User: The target is a MarR family DNA-binding transcriptional regulator from Bacillota: MNSLNNCINYLLTGAQHTVFQYMKKNLAQFDITPIQYGVLGCIWEFDMHNPKDIAAHLGVENSTISGILERMENKGLIRRMIDSTDRRYIYIELTDVSRDLEIPVRTVVTEVDRKVLEIFDEEEKAALKNALRRLYMQSIEEIIQI

The starting design is an antibody Fv: VH: QVQLQESGPGLVKPSETLSLTCTVSGFSISDFNLHWVRQAPGKGLEWLGVIVAGEDTDYNTPFTSRLTISVDTSKNQFSLKLSSVTAADTAVYYCARTFAMLFDHWGQGTLVTVSS VL: EIVLTQSPDFQSVTPKEKVTITCRASQSISFFLHWYQQKPDQSPKLLIKHASKLESGIPSRFSGSGSGTDFTLTINSLEAEDAATYYCQQIDLLLVTFGQGTKLEIK

Backbone model:
């Protein structure tokens, strides 16, 4: 019989909540949310400028990404551009503010990662990350087949 | 065009509550961090507090017991209330916005004098 | 709480001289230090962001340097319009600190 306090879903939910709240507070200094950071990260790190590619990478619905991008444009973080060869294609350009944010934001996010993991030694950090990657790489179909 | 404008009484009696409103235009207060900063005559800038995207507040430690920052999203306004004022609270009060950690827009400032 | 200490508090300067203002943080703030100029009866104006990046529209005679705890604002060839009070500023987890200010006067 597994205790509630030992249920893996409960443990992951609690840990994620704490890490997310700390990340959110740190990103609020830049006037960006974690999901807005995700959008910018797709562009900064992976040169993703297509809304569908960004939505797929972040694991969000296409209808959800449209609302996120609109709010980011209204804030001055991005501009939505219409492809001159096909008006159905929209691509995302960074504003000067968002280009200037890359190093500051990525520096803070790196520090958030370091700080939330500070309670672990190097062996524990490696074991934790490896375990989380293995869990993340599973699909529900693979779990069901077992 | 981004603008911030302070309004409120310029004179407040000791022990009463100083109350100011900042009306903003050109952006939604739900999208940015908004601050109150004051400057006593001949002195430096003193940060009072922030409201984060119209939701959460943080206050400078000396003011935690006396200061309230609140928002009215329907009017695109945020407000300052500072209770139990003394002559030491006489200052020019600024509302200001940060974007990307930077104070990019300020109101023109309003002088509030605490006097009998 | 992070304290920013500027030096000097006041400086009387001759036009075309090089002027150096320092800001020291009580603990490391990486490069998250910003500089503002305030002229009499005006709101502060952003000059330098993230220790060394010049804000758009600011004259190139202004520059910033430093990281960690020690930061410098430099005016390479002072002009009369640069007579003002200068502030360093930082944010840590939404808490804002200003330095006490450095007043420059033309003499």
């Amino acid at each position: 019989m597994n205790s509630l306090n030992n249920c893996i879903n409960y443990l992951l939910t609690g840990a994620q909540h704490t890490v997310f709240q700390y990340m959110k507070k740190n990103l609020a200094q830049f006037d960006i949310t974690p999901i807005q950071y995700g959008v910018l990260g797709c562009i900064w790190e992976f040169d993703m400028h297509n809304p569908k590619d960004i939505a797929a990478h972040l694991g969000v619905e296409n209808s959800t990404i449209s609302g996120i991008l609109e709010r980011m444009e209204n804030k001055g973080l991005i501009r939505r551009m219409i492809d001159s060869t096909d008006r159905r294609y929209i691509y995302i350009e960074l504003t000067d503010v968002s280009r200037d944010l890359e190093i500051p934001v990525r520096t803070v996010v790196t520090e958030v990662d370091r700080k939330v993991l500070e309670i672990f030694d190097e062996e524990e950090k490696a074991a934790l990350k490896n375990a989380l990657r293995r869990l993340y790489m599973q699909s529900i179909e693979e779990i069901i087949q077992i | 065009q981004v603008q911030l404008q302070e309004s409120g009484p310029g004179l407040v009696k000791p022990s009463e509550t100083l109350s100011l409103t900042c009306t903003v235009s050109g952006f939604s207060i739900s999208d940015f961090n908004l601050h109150w900063v004051r400057q006593a005559p001949g002195k430096g800038l003193e940060w009072l507090g922030v409201i984060v995207a119209g939701e959460d507040t943080d206050y400078n430690t000396p003011f935690t017991s006396r200061l309230t920052i609140s928002v009215d999203t329907s009017k695109n306004q945020f407000s300052l209330k500072l209770s139990s004022v003394t002559a030491a609270d006489t200052a020019v009060y600024y509302c200001a916005r940060t974007f990307a950690m930077l104070f990019d827009h300020w109101g023109q400032g309003t002088l509030v004098t605490v006097s009998s | 709480e992070i304290v920013l200490t500027q030096s000097p508090d006041f400086q009387s300067v001759t036009p075309k001289e090089k002027v150096t203002i320092t800001c020291r943080a009580s603990q490391s703030i990486s490069f998250f230090l910003h500089w503002y100029q305030q002229k009499p009866d005006q709101s502060p104006k952003l000059l330098i962001k993230h220790a060394s990046k010049l804000e758009s529209g600011i004259p190139s005679r202004f520059s910033g340097s430093g990281s960690g705890t020690d930061f410098t604002l430099t005016i390479n060839s002072l002009e009369a319009e640069d007579a003002a009070t200068y502030y360093c500023q930082q944010i840590d987890l939404l808490l804002v600190t200003f330095g006490q200010g450095t007043k420059l006067e033309i003499k």

How does it sit on the target?

Expert: The heavy chain (HC) meets target residues A28 through D31, along with K75, L77, V97 and L101. The light chain (LC) lays CDR-L3 against the target helix around Q29, while CDR-L1 and CDR-L2 cover the helical stretch from D100 to V108. Numbering is sequential along each chain. All structures and binding effects here are computational predictions, with no experimental measurements behind them.

User: What does LC L93S do?

Expert: LC L93 rests against target K25 and N26, and its backbone hydrogen-bonds to Q29. The variant is a poorer predicted binder than the start. Serine cannot be placed reliably, so lost nonpolar contact is only a plausible explanation.

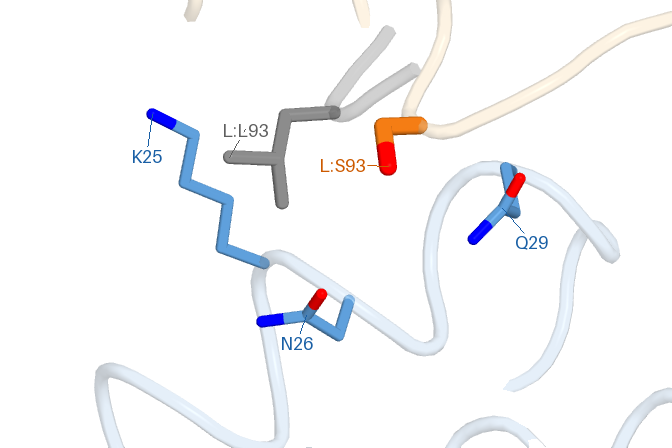
LC L93S, with the old side chain gray, the new one orange, and target K25, N26 and Q29 blue. In every panel, a dashed line is a polar contact in that particular model; the discussion ignores those that don't recur across predictions.

User: And next door, LC L94V?

Expert: LC L94 lies across target K25, A28 and Q29. Predicted affinity is about unchanged, and the edit is not kept. Valine reaches only A28, and LC F32 loses contact with target F30, apparently at little cost.

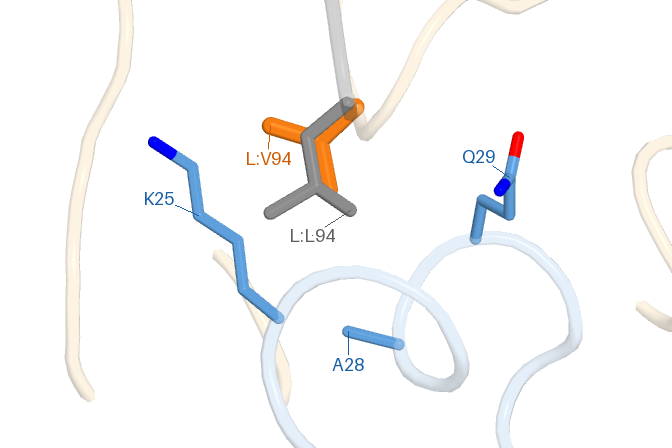
LC L94V beside target K25, A28 and Q29.

User: What about LC L94Y?

Expert: Replacing that same leucine with tyrosine is expected to reduce affinity. Tyrosine keeps the leucine's contacts and hydrogen-bonds to the target K25 backbone, but HC D31 loses its backbone hydrogen bond to target K75. The larger ring may shift how the antibody sits.

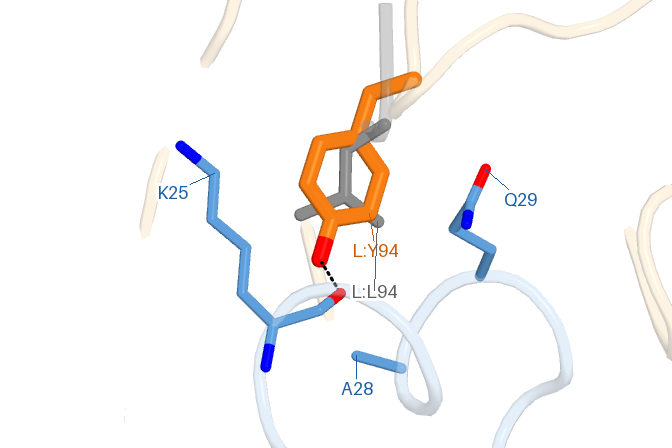
LC L94Y with target K25, A28 and Q29.

User: How does LC I91S fare?

Expert: LC I91 only grazes target Q29. The variant is predicted to bind far more weakly, and its geometry is uncertain. So slight a contact hardly explains the loss; the isoleucine may help support CDR-L3.

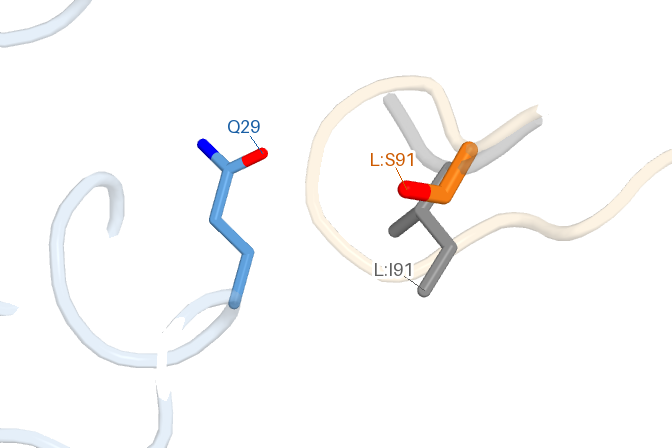
LC I91S near target Q29.

User: What happens with HC F99M?

Expert: HC F99, in CDR-H3, nestles against target D31, L77 and V97. Methionine makes a poorer predicted binder. There is no dependable model of its contacts, but a flexible chain may fill this site less well than a flat ring.

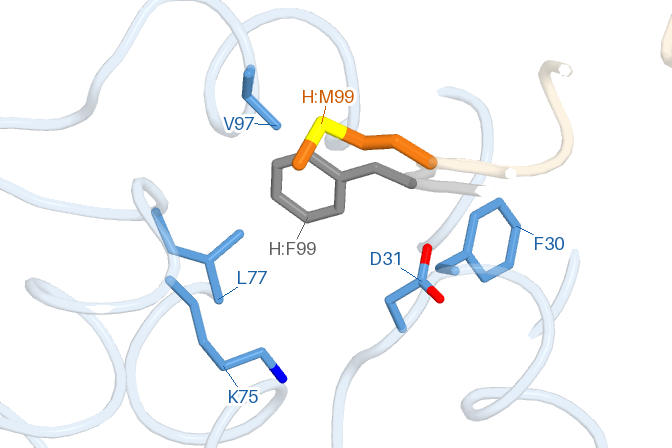
HC F99M among target F30, D31, K75, L77 and V97.

User: And HC A100G?

Expert: HC A100 touches target L101 and hydrogen-bonds through its backbone to target D31. The edit is expected to enhance affinity, so this variant becomes the parent sequence, the basis for further edits and comparisons. Glycine gives up the L101 contact, keeps the D31 bond and adds a backbone-to-backbone hydrogen bond with target F30. Removing the methyl probably lets the loop settle closer.

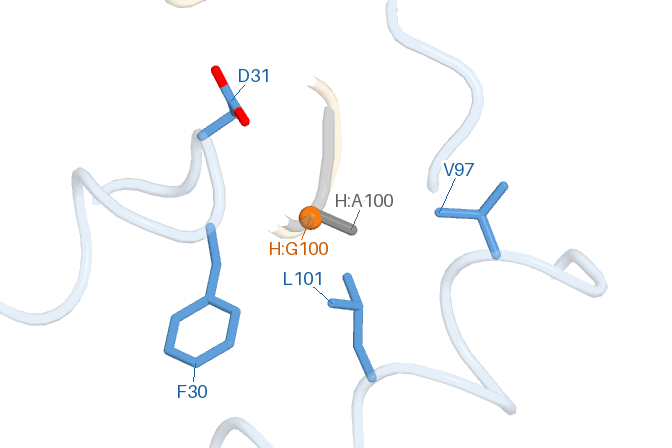
HC A100G with target F30, D31, V97 and L101.

User: What does HC F99V do on that background?

Expert: Here HC F99 contacts target L77 and V97. With valine, predicted binding is much weaker. Its placement is unresolved, though a short, branched side chain probably cannot span this hydrophobic patch.

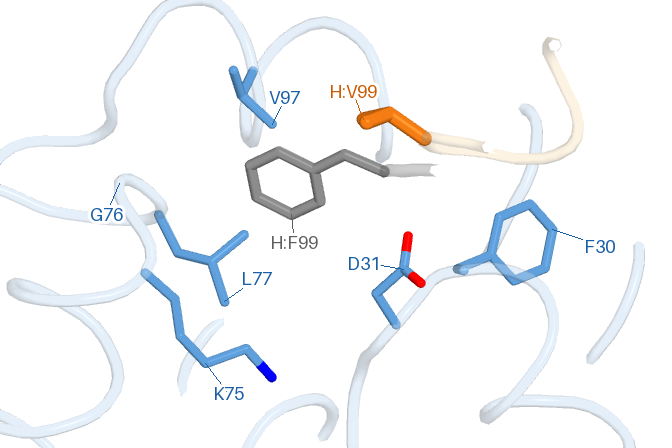
HC F99V amid target F30, D31, K75, G76, L77 and V97.

User: How about LC K53M?

Expert: LC K53 leans on target D100 and forms a salt bridge with it. The variant is predicted to bind about equally well, and the parent sequence keeps lysine. Methionine preserves the contact without the charge, suggesting that this salt bridge adds little.

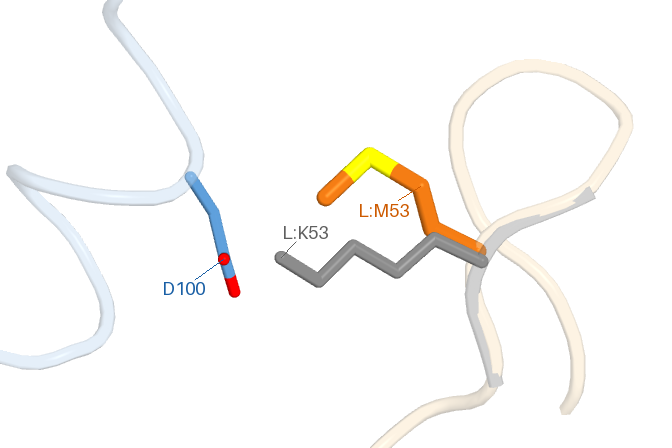
LC K53M beside target D100.

User: What comes of LC I91M?

Expert: The isoleucine makes only glancing contact with target Q29. This variant is predicted to bind more tightly and becomes the parent sequence, retaining HC A100G. Methionine settles against Q29, and the LC L94 backbone gains a hydrogen bond to that residue. Longer reach likely improves the fit around the glutamine.

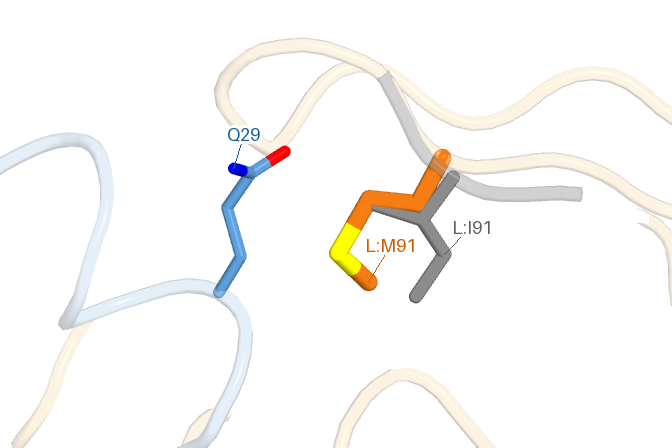
LC I91M next to target Q29.

User: And HC N33D?

Expert: HC N33 hydrogen-bonds to the target A28 backbone and, through both side chain and backbone, to target D31. A large reduction in affinity is expected. Aspartate keeps only its backbone bond of these and brings negative charge close to target D31. Repulsion and the missing amide donor probably outweigh a new bond from the HC F99 backbone to that residue.

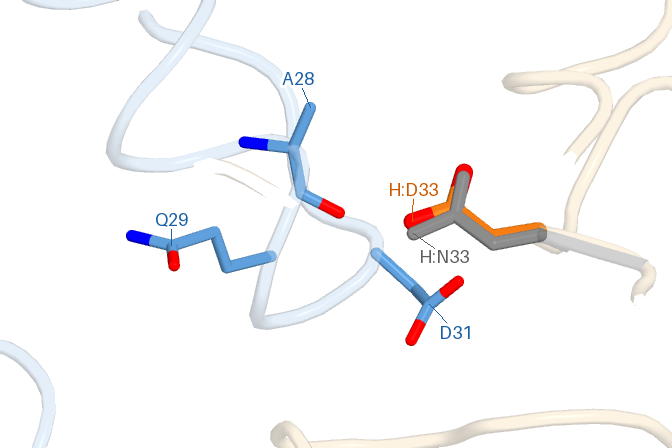
HC N33D with target A28, Q29 and D31.

User: What about HC F99E?

Expert: The ring meets target D31, L77 and V97 in the parent sequence. Glutamate gives a far poorer predicted binder. It merely brushes target D31 and V97, while HC D31 and HC F32 lose their hold on target K75. A carboxylate seems ill suited to a greasy patch bordered by an acid.

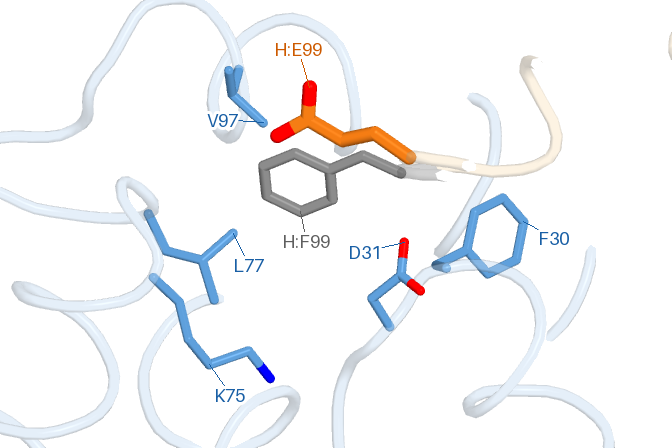
HC F99E among target F30, D31, K75, L77 and V97.

User: How does LC L93I compare?

Expert: LC L93 now touches target K25, with its backbone bonded to Q29. Isoleucine is expected to reduce affinity. Both interactions survive, but LC L94 loses its backbone bond to target Q29, perhaps because branching near the main chain nudges the loop.

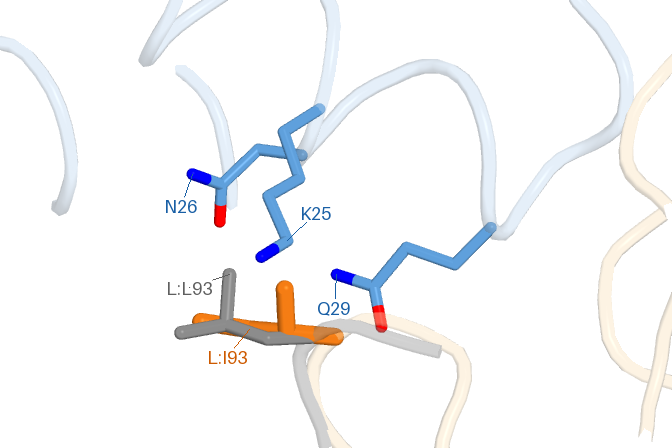
LC L93I alongside target K25, N26 and Q29.

User: What is the effect of LC F31W?

Expert: LC F31 covers target I103, P104 and T107. The tryptophan variant is predicted to bind more weakly. It touches the same residues, so the contacts leave the loss unexplained.

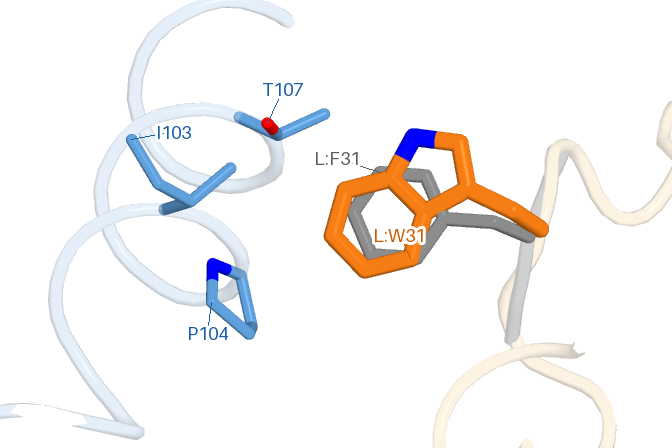
LC F31W with target I103, P104 and T107.

User: And LC M91Q?

Expert: LC M91 sits against target Q29. Glutamine yields a poorer predicted binder. It scarcely reaches Q29, LC L94 loses its target A28 contact and Q29 hydrogen bond, and LC L93 shifts from target K25 to N26. Nonpolar character appears to matter as well as length.

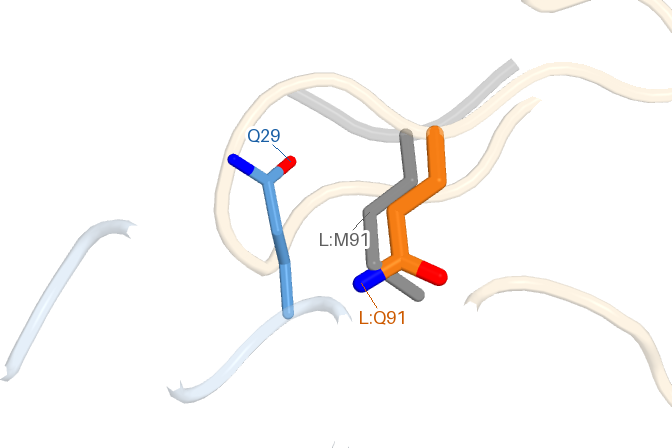
LC M91Q near target Q29.

User: What does LC F31L do?

Expert: This edit replaces the ring lying over target I103, P104 and T107, and it is expected to lower affinity. Leucine retains only P104, probably being too small to cover that helix face.

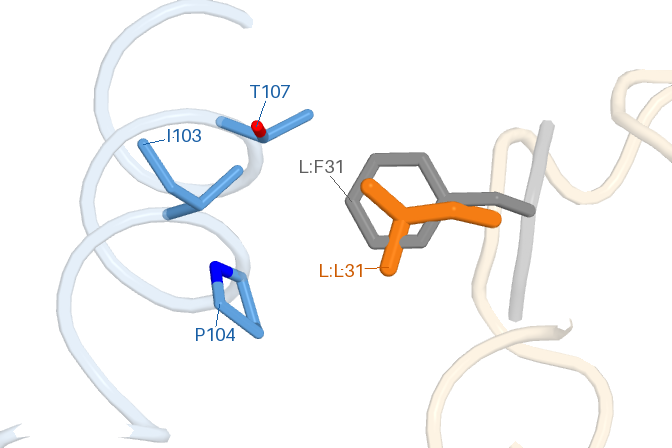
LC F31L beside target I103, P104 and T107.

User: How about LC H50F?

Expert: LC H50, in CDR-L2, contacts target P104. The variant is a better predicted binder and takes over as the parent sequence. Phenylalanine keeps P104 and also reaches target L101, so a nonpolar ring likely suits this hydrophobic surface better than imidazole.

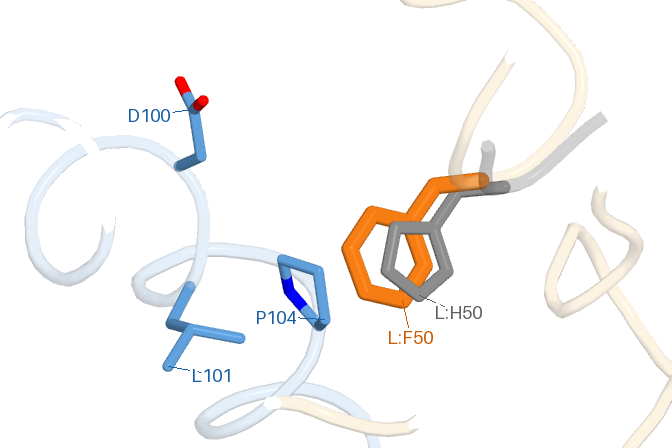
LC H50F with target D100, L101 and P104.

User: And LC D92G?

Expert: LC D92 just skims target Q29. Weaker binding is predicted with glycine, which makes the same marginal contact. The contacts offer no explanation, though glycine may loosen CDR-L3.

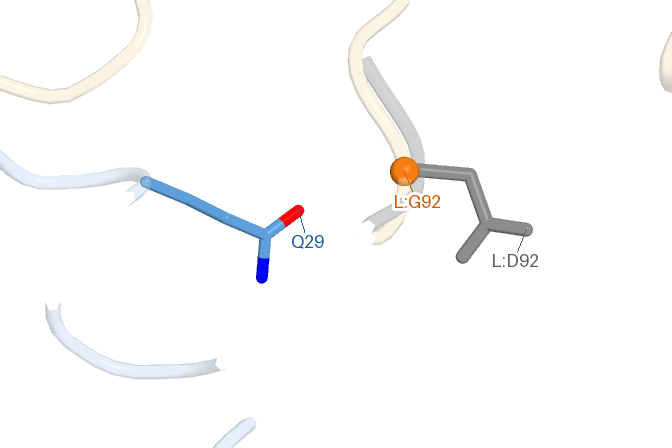
LC D92G next to target Q29.

User: Which design comes out best overall?

Expert: The one carrying HC A100G, LC I91M and LC H50F: VH: QVQLQESGPGLVKPSETLSLTCTVSGFSISDFNLHWVRQAPGKGLEWLGVIVAGEDTDYNTPFTSRLTISVDTSKNQFSLKLSSVTAADTAVYYCARTFGMLFDHWGQGTLVTVSS VL: EIVLTQSPDFQSVTPKEKVTITCRASQSISFFLHWYQQKPDQSPKLLIKFASKLESGIPSRFSGSGSGTDFTLTINSLEAEDAATYYCQQMDLLLVTFGQGTKLEIK

It is a far better predicted binder than the start, and its interface is modelled with confidence.

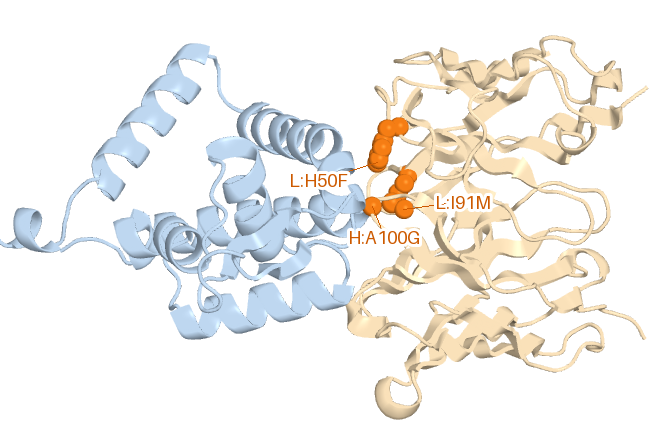
The whole final complex, with the target pale blue, the binder pale orange and side chains that differ from the start as orange spheres.

User: What does this target want from a binder?

Expert: The predictions favor hydrogen bonds along target A28 to D31, flanked by nonpolar packing. That means a neutral amide at HC N33, glycine at HC 100, and backbone bonds to target Q29 from HC M101, LC L93 and LC L94. A long nonpolar side chain suits LC 91, and leucine suits LC 93.

Phenylalanine is favored at HC 99, against target L77 and V97, and at LC 31 and LC 50, which join LC F32 around target P104. LC 53 tolerates methionine and LC 94 tolerates valine, with no predicted gain.

The predictions argue against acidic side chains near target D31, small or polar residues at LC 91, tyrosine at LC 94, glycine at LC 92, and either enlarging or shrinking LC F31.